# Design review: a minibinder against GreA

The target is transcription elongation factor GreA from Gryllotalpicola, possibly a single domain of it. GreA helps stalled bacterial RNA polymerase resume transcription.

Target sequence: MSQETTVTFLTQEAYDRLNDELTYLETTGRIEIAKRIEVAREEGDLKENGGYHAAKDQQGVQEARIVTIKSLLAHSKVGVAPESNGIVEPGTLVTAVIAGAEDTFVVGNREIAKDSEYSVYSEQSPIGAAILGLKIGDKTSYTAPNGRDIAVEITDVQTWTGQ

The starting design was an 83-residue helical minibinder, which served as the first parent sequence.

Starting design: GKEERLREILEASVDGYIPQFELVSAIVELLNQISPEYFPAFLAIIAEYIPREKLRDRIERRAYEELKEDKKEALKEAMRRRQ

Co-folded model of the target and the binder:
């Protein structure tokens, strides 16, 4: 996958929610944080003003989020999650035995399962990349950051429905 | 410091780059390296990144099971006081 053509799957709901967040952050959000900084500055010595520094930190967090959302929306493919055919792909809910323990997770960008009780594993992560395209019953392994090979067996794959 | 390292690992987990068992191992490693008086602060950071109670409880319980024996009581107490 070339870096110039990386495309992230998003559900329509995730795309709309991200777009709404971006609109808020770029308009009302910027105005509100700028006001908080101004108010904190008026309350005293900037070197010792914890409220000012906290507001500046939050501004940085918000600006970084804006950049992230813009990039994600610009490089996304929006659609309906794939109908389950037993194959691991973005937008599927996967059950696997990983290092001998069962785990159930969504494959894809965290935004498509943001409010769920399931972990989300990126298709670009070592484990995600190792399991894409596998079917129920398939086995593989990937190398963890500590250099150990981690065994994975796919035991179930279903369409991620947002719940 | 250790708190910054915890935040980096949690960010990678939330972004989907490390599976749950690797997150648990990293948390255990950090908890084994710090004084128990800092456990409440570590648990607070975990809750910041993993707000969903059932998922967080599974991760913390697994960390408790793998932690060095002499630190388990302190972690259990820190988890209890947070409730």
């Amino acid at each position: 996958m070339s870096q110039e053509t990386t495309v992230t799957f998003l559900t329509q709901e995730a795309y709309d929610r991200l777009n709404d967040e971006l609109t808020y952050l770029e308009t009302t959000g910027r105005i509100e944080i700028a006001k908080r900084i101004e108010v904190a500055r008026e309350e005293g010595d900037l070197k010792e003003n914890g409220g000012y520094h906290a507001a500046k930190d939050q501004q940085g967090v918000q600006e970084a989020r804006i950049v992230t959302i813009k990039s994600l929306l610009a490089h996304s493919k929006v659609g309906v999650a794939p109908e389950s055919n037993g194959i691991v792909e973005p937008g599927t809910l996967v059950t696997a035995v990983i290092a001998g323990a069962e785990d159930t997770f969504v494959v894809g960008n965290r935004e498509i399962a943001k409010d769920s009780e399931y972990s989300v594993y990126s298709e670009q992560s070592p484990i995600g990349a190792a399991i894409l395209g596998l079917k129920i019953g398939d086995k593989t392994s990937y190398t963890a950051p500590n250099g150990r090979d981690i065994a994975v067996e796919i035991t179930d794959v279903q369409t991620w429905t947002g719940q | 410091g250790k708190e910054e390292r915890l935040r980096e690992i949690l960010e990678a987990s939330v972004d989907g780059y490390i599976p749950q068992f690797e997150l648990v191992s990293a948390i255990v490693e950090l908890l084994n390296q710090i004084s128990p008086e800092y456990f409440p602060a570590f648990l607070a950071i975990i809750a910041e990144y993993i707000p969903r109670e059932k998922l967080r409880d599974r991760i913390e319980r697994r960390a408790y099971e793998e932690l060095k024996e002499d630190k388990k009581e302190a972690l259990k107490e820190a988890m209890r006081r947070r409730q």

Its modelled interface had two parts. The first ran from the end of helix 1 through a loop into helix 2. There, Val14 packed on the target's Arg110 and Asp15 formed a salt bridge with it, while Gly16 made backbone hydrogen bonds to the target's Ser122 and Ser125. Tyr17 packed on Ser125 and Pro19 on Tyr121, Gln20 used its backbone to hydrogen-bond Tyr121, and Phe21 sat against Ile98, Ala99 and Ile150. The second part centred on the target's Glu117, which was met by Arg52, Lys54, Leu55 and Arg58 from the loop before helix 4 and from helix 4 itself.

Structures and outcomes alike were computed, not measured, so whether any of these designs really binds is unknown.

## 1. S13A, R52I and R58N

This mutant combined three mutations, S13A, R52I and R58N, and it underperformed the parent sequence in silico. The parent was kept. Ser13, in helix 1, had only grazed the target's Val120. Arg52 had packed on the target's Glu117 and paired with its charge, and the Arg58 side chain had hydrogen-bonded that residue's backbone. The mutant's pose was too uncertain to read new contacts. Losing positive charge beside an acidic residue probably hurt, but the three mutations cannot be separated.

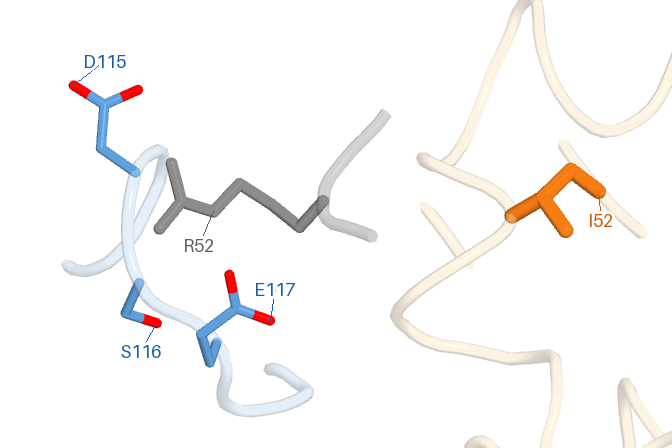
Close-up of R52I, with the mutant laid onto the earlier pose: old side chain gray, new one orange, and target residues Asp115, Ser116 and Glu117 blue. In every panel, a dashed line is a polar contact in that particular model; only those that persist from model to model count as bonds in the text.

## 2. R52E

The single mutation R52E reversed the charge in the loop before helix 4. Predicted binding was improved, and this mutant became the parent sequence. Arg52 had paired with the target's Glu117; Glu52 instead formed a salt bridge with the target's Arg110 and packed on Lys114. The pose also shifted: Gly16 exchanged its backbone contacts with Ser122 and Ser125 for one with Ile127, and Tyr17 moved from Ser125 to Pro126 and Tyr142. An acid probably suited these basic neighbours, though the shift may have contributed too.

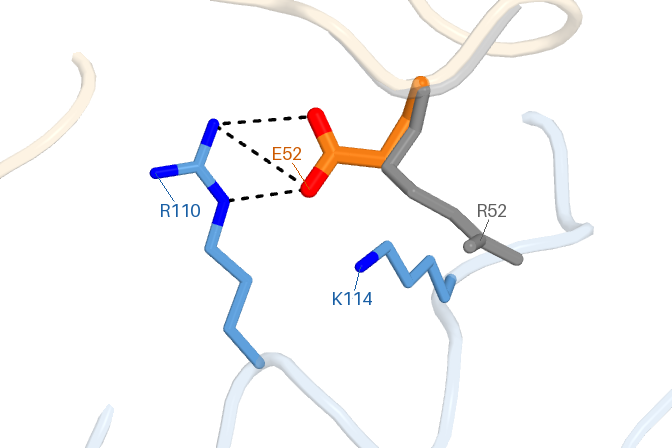
Close-up of R52E, with the old binder laid onto the new pose, beside target residues Arg110 and Lys114.

## 3. E3L, P19Y and E48N

E3L, P19Y and E48N were made together, and the mutant underperformed in silico by a wide margin, leaving the parent sequence in place. Glu3 in helix 1 and Glu48 in helix 3 had no steady contact with the target. Pro19, in the loop before helix 2, had packed on the target's Ile98. No reliable pose came back for the mutant. The larger Tyr side chain may have fitted poorly where Pro had sat, but the other two mutations cannot be ruled out.

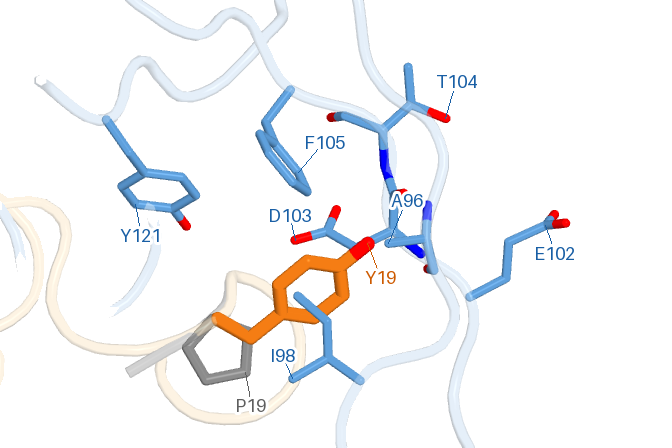
Close-up of P19Y, with the mutant laid onto the earlier pose, near target residues Ile98, Asp103 and Tyr121.

## 4. I9A, S13Y and Y49R

With I9A, S13Y and Y49R in place, predicted binding was greatly improved, and the mutant became the new parent sequence. Ser13 had only brushed the target's Tyr121, whereas Tyr13 hydrogen-bonded and packed on Ser119. Position 9 in helix 1 had no steady contact before or after. At position 49 in helix 3, a backbone hydrogen bond to the target's Arg110 was lost. The pose shifted again, returning Gly16 to Ser122, Tyr17 to Ser125 and Pro19 to Tyr121. Tyr13's larger, partly polar side chain is a plausible contributor, but no mutant isolated it.

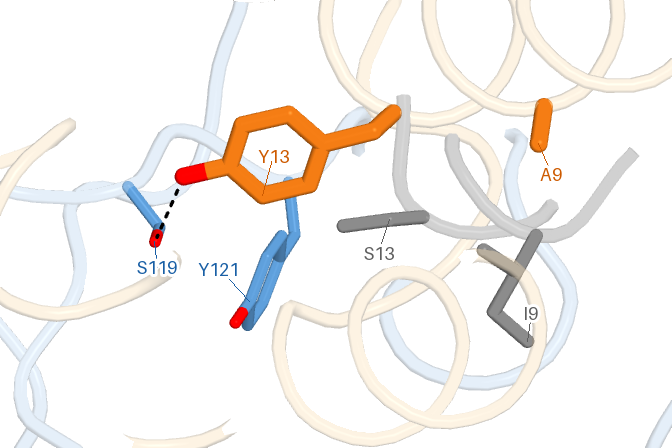
Close-up of S13Y and I9A, with target residues Ser119 and Tyr121.

## 5. G16Q, F21V and E22M

This mutant carried G16Q, F21V and E22M. It fell far behind the parent sequence in silico, and the parent was retained. Gly16 had shared a backbone hydrogen bond with the target's Ser122, Phe21 had packed on Ile98, Ala99 and Ile150, and Glu22 had hydrogen-bonded Tyr142. The mutant's interface could not be modelled with confidence. Val offers less surface than Phe, and Met cannot replace Glu's hydrogen bond, so either change might have cost something; the share of each is unknown.

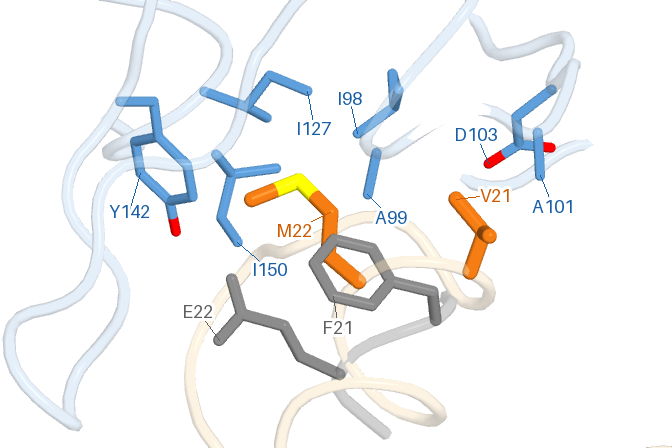
Close-up of E22M and F21V, with target residues including Ile98, Ala99, Tyr142 and Ile150.

## 6. Q20F, E52P and R58F

Q20F, E52P and R58F came together, and predicted binding was sharply reduced, so the parent sequence stood. Gln20, in helix 2, had hydrogen-bonded the target's Ser119 and, through its backbone, Tyr121. The Glu52 side chain had hydrogen-bonded the backbone of Asp115, despite the like charge nearby. Arg58 had held Glu117 by a salt bridge and a hydrogen bond. All three replacements were nonpolar and could not restore those side-chain interactions, a likely but unapportioned cost. The mutant had no dependable pose.

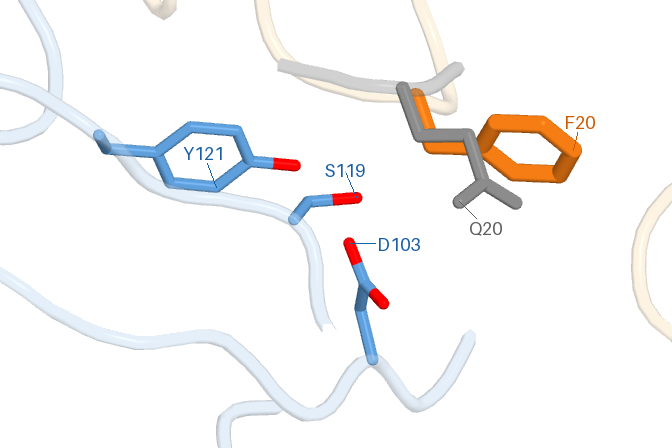
Close-up of Q20F, with target residues Asp103, Ser119 and Tyr121.

## 7. Q20M

Q20M alone underperformed in silico, and the parent sequence was kept. Met20 retained the backbone hydrogen bond to the target's Tyr121 but lost the contact that Gln20 had made with Ser119. Elsewhere, Tyr13 gained packing on Tyr121, and Glu22 on Tyr142 and Ala144, while Glu52 lost its packing on Asp115 and Leu55 its packing on Glu117. The simplest inference is that nonpolar Met could not replace Gln's polar contact with Ser119.

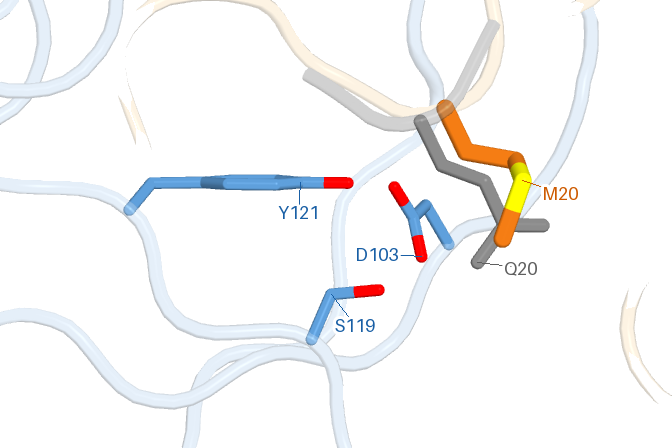
Close-up of Q20M, with target residues Asp103, Ser119 and Tyr121.

## 8. F21W, L55E and R58E

The mutant with F21W, L55E and R58E did much worse than the parent sequence in silico and was not carried forward. Phe21 had packed on the target's Ile98, Ala99 and Ile150. In helix 4, Leu55 had packed on Glu117, and Arg58 had paired with the same residue. No trustworthy pose emerged. Two new acids near the target's Glu117 would be expected to repel it, although the larger Trp at position 21 could also have contributed.

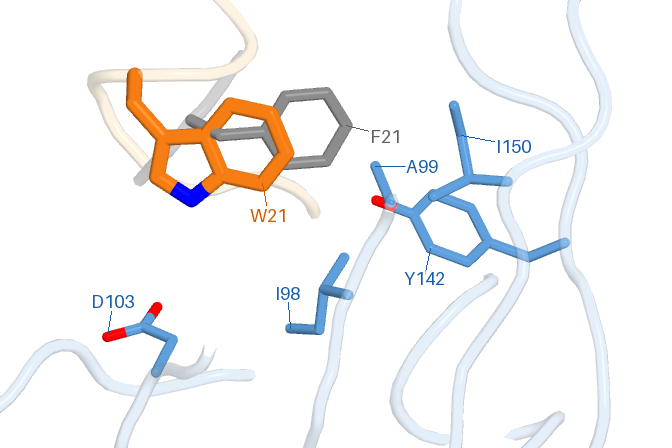
Close-up of F21W, with target residues including Ile98, Ala99, Tyr142 and Ile150.

## 9. G16F

G16F was a lone mutation, and predicted binding was greatly reduced; the parent sequence remained. Gly16 sat in the loop after helix 1, where it shared a backbone hydrogen bond with the target's Ser122. With Phe there, the model no longer settled on a confident interface. Gly has no side chain, so a bulky ring probably crowded this close backbone contact.

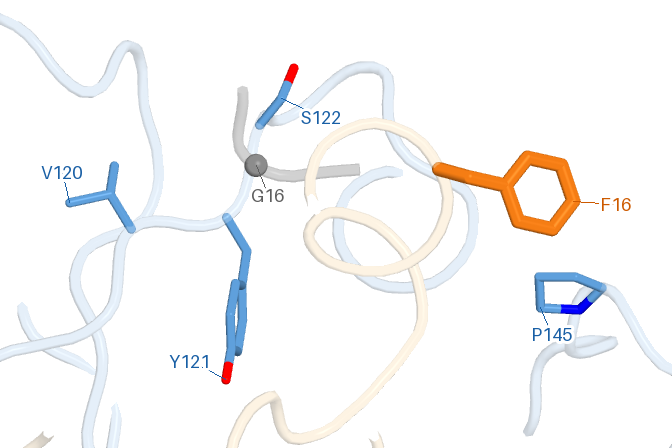
Close-up of G16F, with the mutant laid onto the earlier pose, near target residues Val120, Tyr121, Ser122 and Pro145.

## 10. Y17F

For Y17F, predicted binding was essentially unchanged, and the parent sequence was kept. Tyr17, in the same loop, had packed on the target's Ser122 and Ser125; Phe17 kept only the Ser125 contact. The mutation removed a hydroxyl but preserved the aromatic ring. Because that hydroxyl had no recorded hydrogen bond to the target, it probably mattered little.

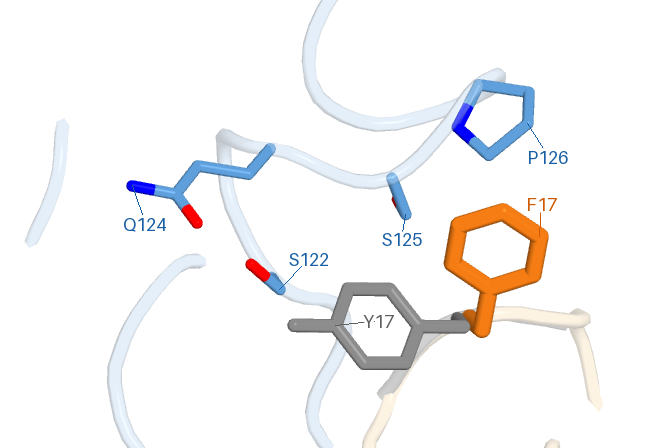
Close-up of Y17F, with target residues Ser122, Gln124, Ser125 and Pro126.

## 11. V14D, G16W and L55S

V14D, G16W and L55S were combined, and the mutant underperformed heavily in silico, so the parent sequence did not change. Val14 had packed on the target's Arg110, Gly16 had made its backbone hydrogen bond to Ser122, and Leu55 had packed on Glu117. The new pose was too unsure to interpret. Trp at position 16 probably brought the same crowding as Phe, but the other two mutations may also have done harm.

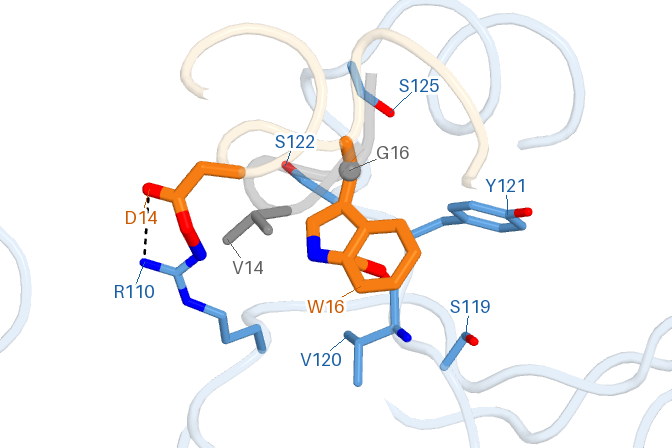
Close-up of G16W and V14D, with target residues including Arg110, Tyr121, Ser122 and Ser125.

## 12. D15N, I18S and E52A

D15N, I18S and E52A together left predicted binding far below that of the parent sequence, which was retained. Asp15 and Ile18 had made only marginal contacts, and so did their replacements. Ala52 still packed on the target's Asp115 but lost the side-chain hydrogen bond to its backbone. Tyr17 gained packing on Pro126. The lost hydrogen bond may have mattered, yet these modest changes do not fully explain so large a drop.

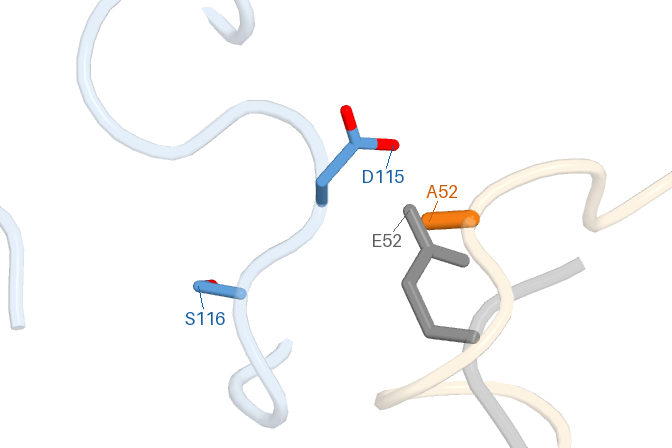
Close-up of E52A, with target residues Asp115 and Ser116.

## 13. V14E

Predicted binding was greatly reduced by the single mutation V14E, and the parent sequence stayed. Val14 had packed on the target's Arg110, but Glu14 scarcely met it and formed no recorded salt bridge, despite the opposite charges. Phe21 also lost its contact with Ile98, and Glu52 its packing on Asp115, while Glu22 gained packing on Tyr142. Val's compact nonpolar side chain probably suited this spot better than a longer, charged one, though the contacts only partly account for the size of the loss.

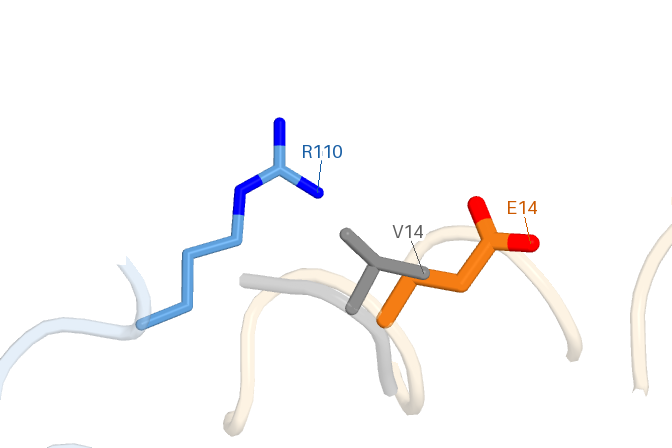
Close-up of V14E, with target residue Arg110.

## 14. Q20E, E22Y and L55M

This mutant contained Q20E, E22Y and L55M. It performed far worse in silico than the parent sequence, which was kept. Gln20 had hydrogen-bonded the target's Ser119, Glu22 had hydrogen-bonded Tyr142, and Leu55 had packed on Glu117. The model gave no clear replacement interface. The added charge at position 20 and the larger aromatic at 22 may both have been unfavourable, but their effects were not separated.

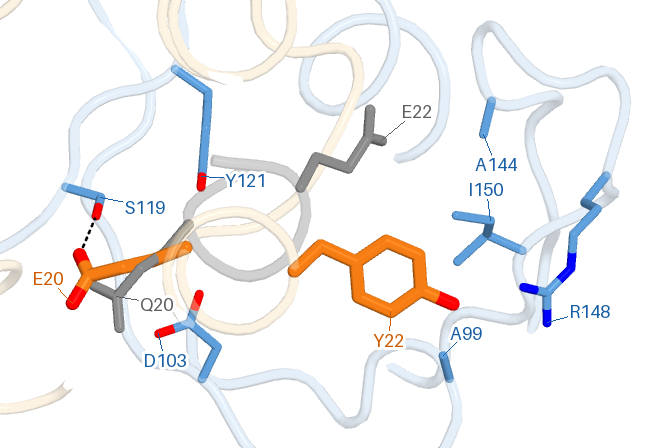
Close-up of Q20E and E22Y, with target residues including Ser119, Tyr121, Ala144 and Arg148.

## 15. R58Q

R58Q, in helix 4, left predicted binding about the same, and the parent sequence was kept. Arg58 had formed a salt bridge with the target's Glu117 and hydrogen-bonded its backbone; Gln58 had no steady contact. Those interactions therefore seem to have added little to the prediction, perhaps because the rest of the interface held without them.

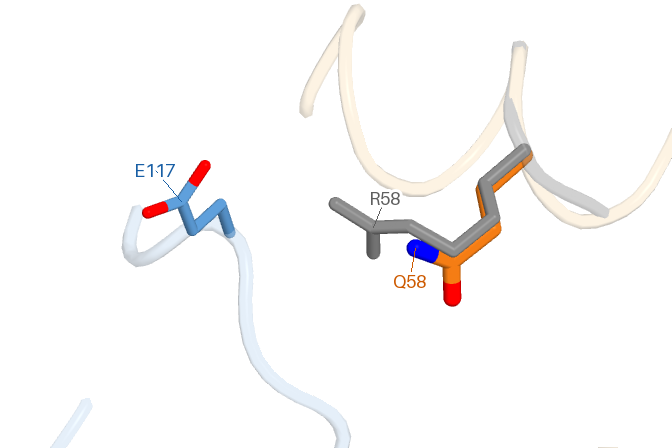
Close-up of R58Q, with target residue Glu117.

## The best design and what this target wants

The best design overall was the mutant from trial 4, carrying I9A, S13Y, Y49R and R52E relative to the start. It was predicted to bind far better than the starting design.

Final design: GKEERLREALEAYVDGYIPQFELVSAIVELLNQISPEYFPAFLAIIAERIPEEKLRDRIERRAYEELKEDKKEALKEAMRRRQ

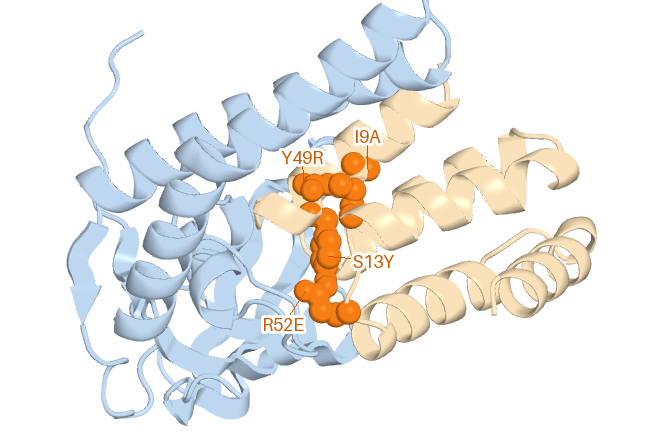
The whole final complex, with the target pale blue, the binder pale orange, and the side chains that differ from the start shown as orange spheres.

The predictions favored a continuous contact from the end of helix 1 into helix 2. Position 16 most clearly called for Gly: Phe alone was heavily penalized, and mutants containing Gln or Trp also fared badly. Position 14 favored a small nonpolar residue, Val, against the target's Arg110; an acid there was a poor trade despite the opposite charge. Position 20 favored Gln, whose polar side chain reached Ser119 where Met's did not. Position 17 tolerated either Tyr or Phe, so an aromatic ring appeared sufficient.

Other preferences are less certain. Tyr13 accompanied the largest gain, but alongside two other mutations. Keeping Pro19, Phe21, Glu22 and Leu55 is prudent, since their replacements appeared only in losing combinations. At position 52, Glu was favored over Arg; Ala and Pro were tried only in such combinations. Arg58 was replaceable by Gln, so its visible salt bridge was a poor guide to importance. The predictions advise against bulk at position 16 and acids at 14, and suggest caution about adding acids near the target's Glu117.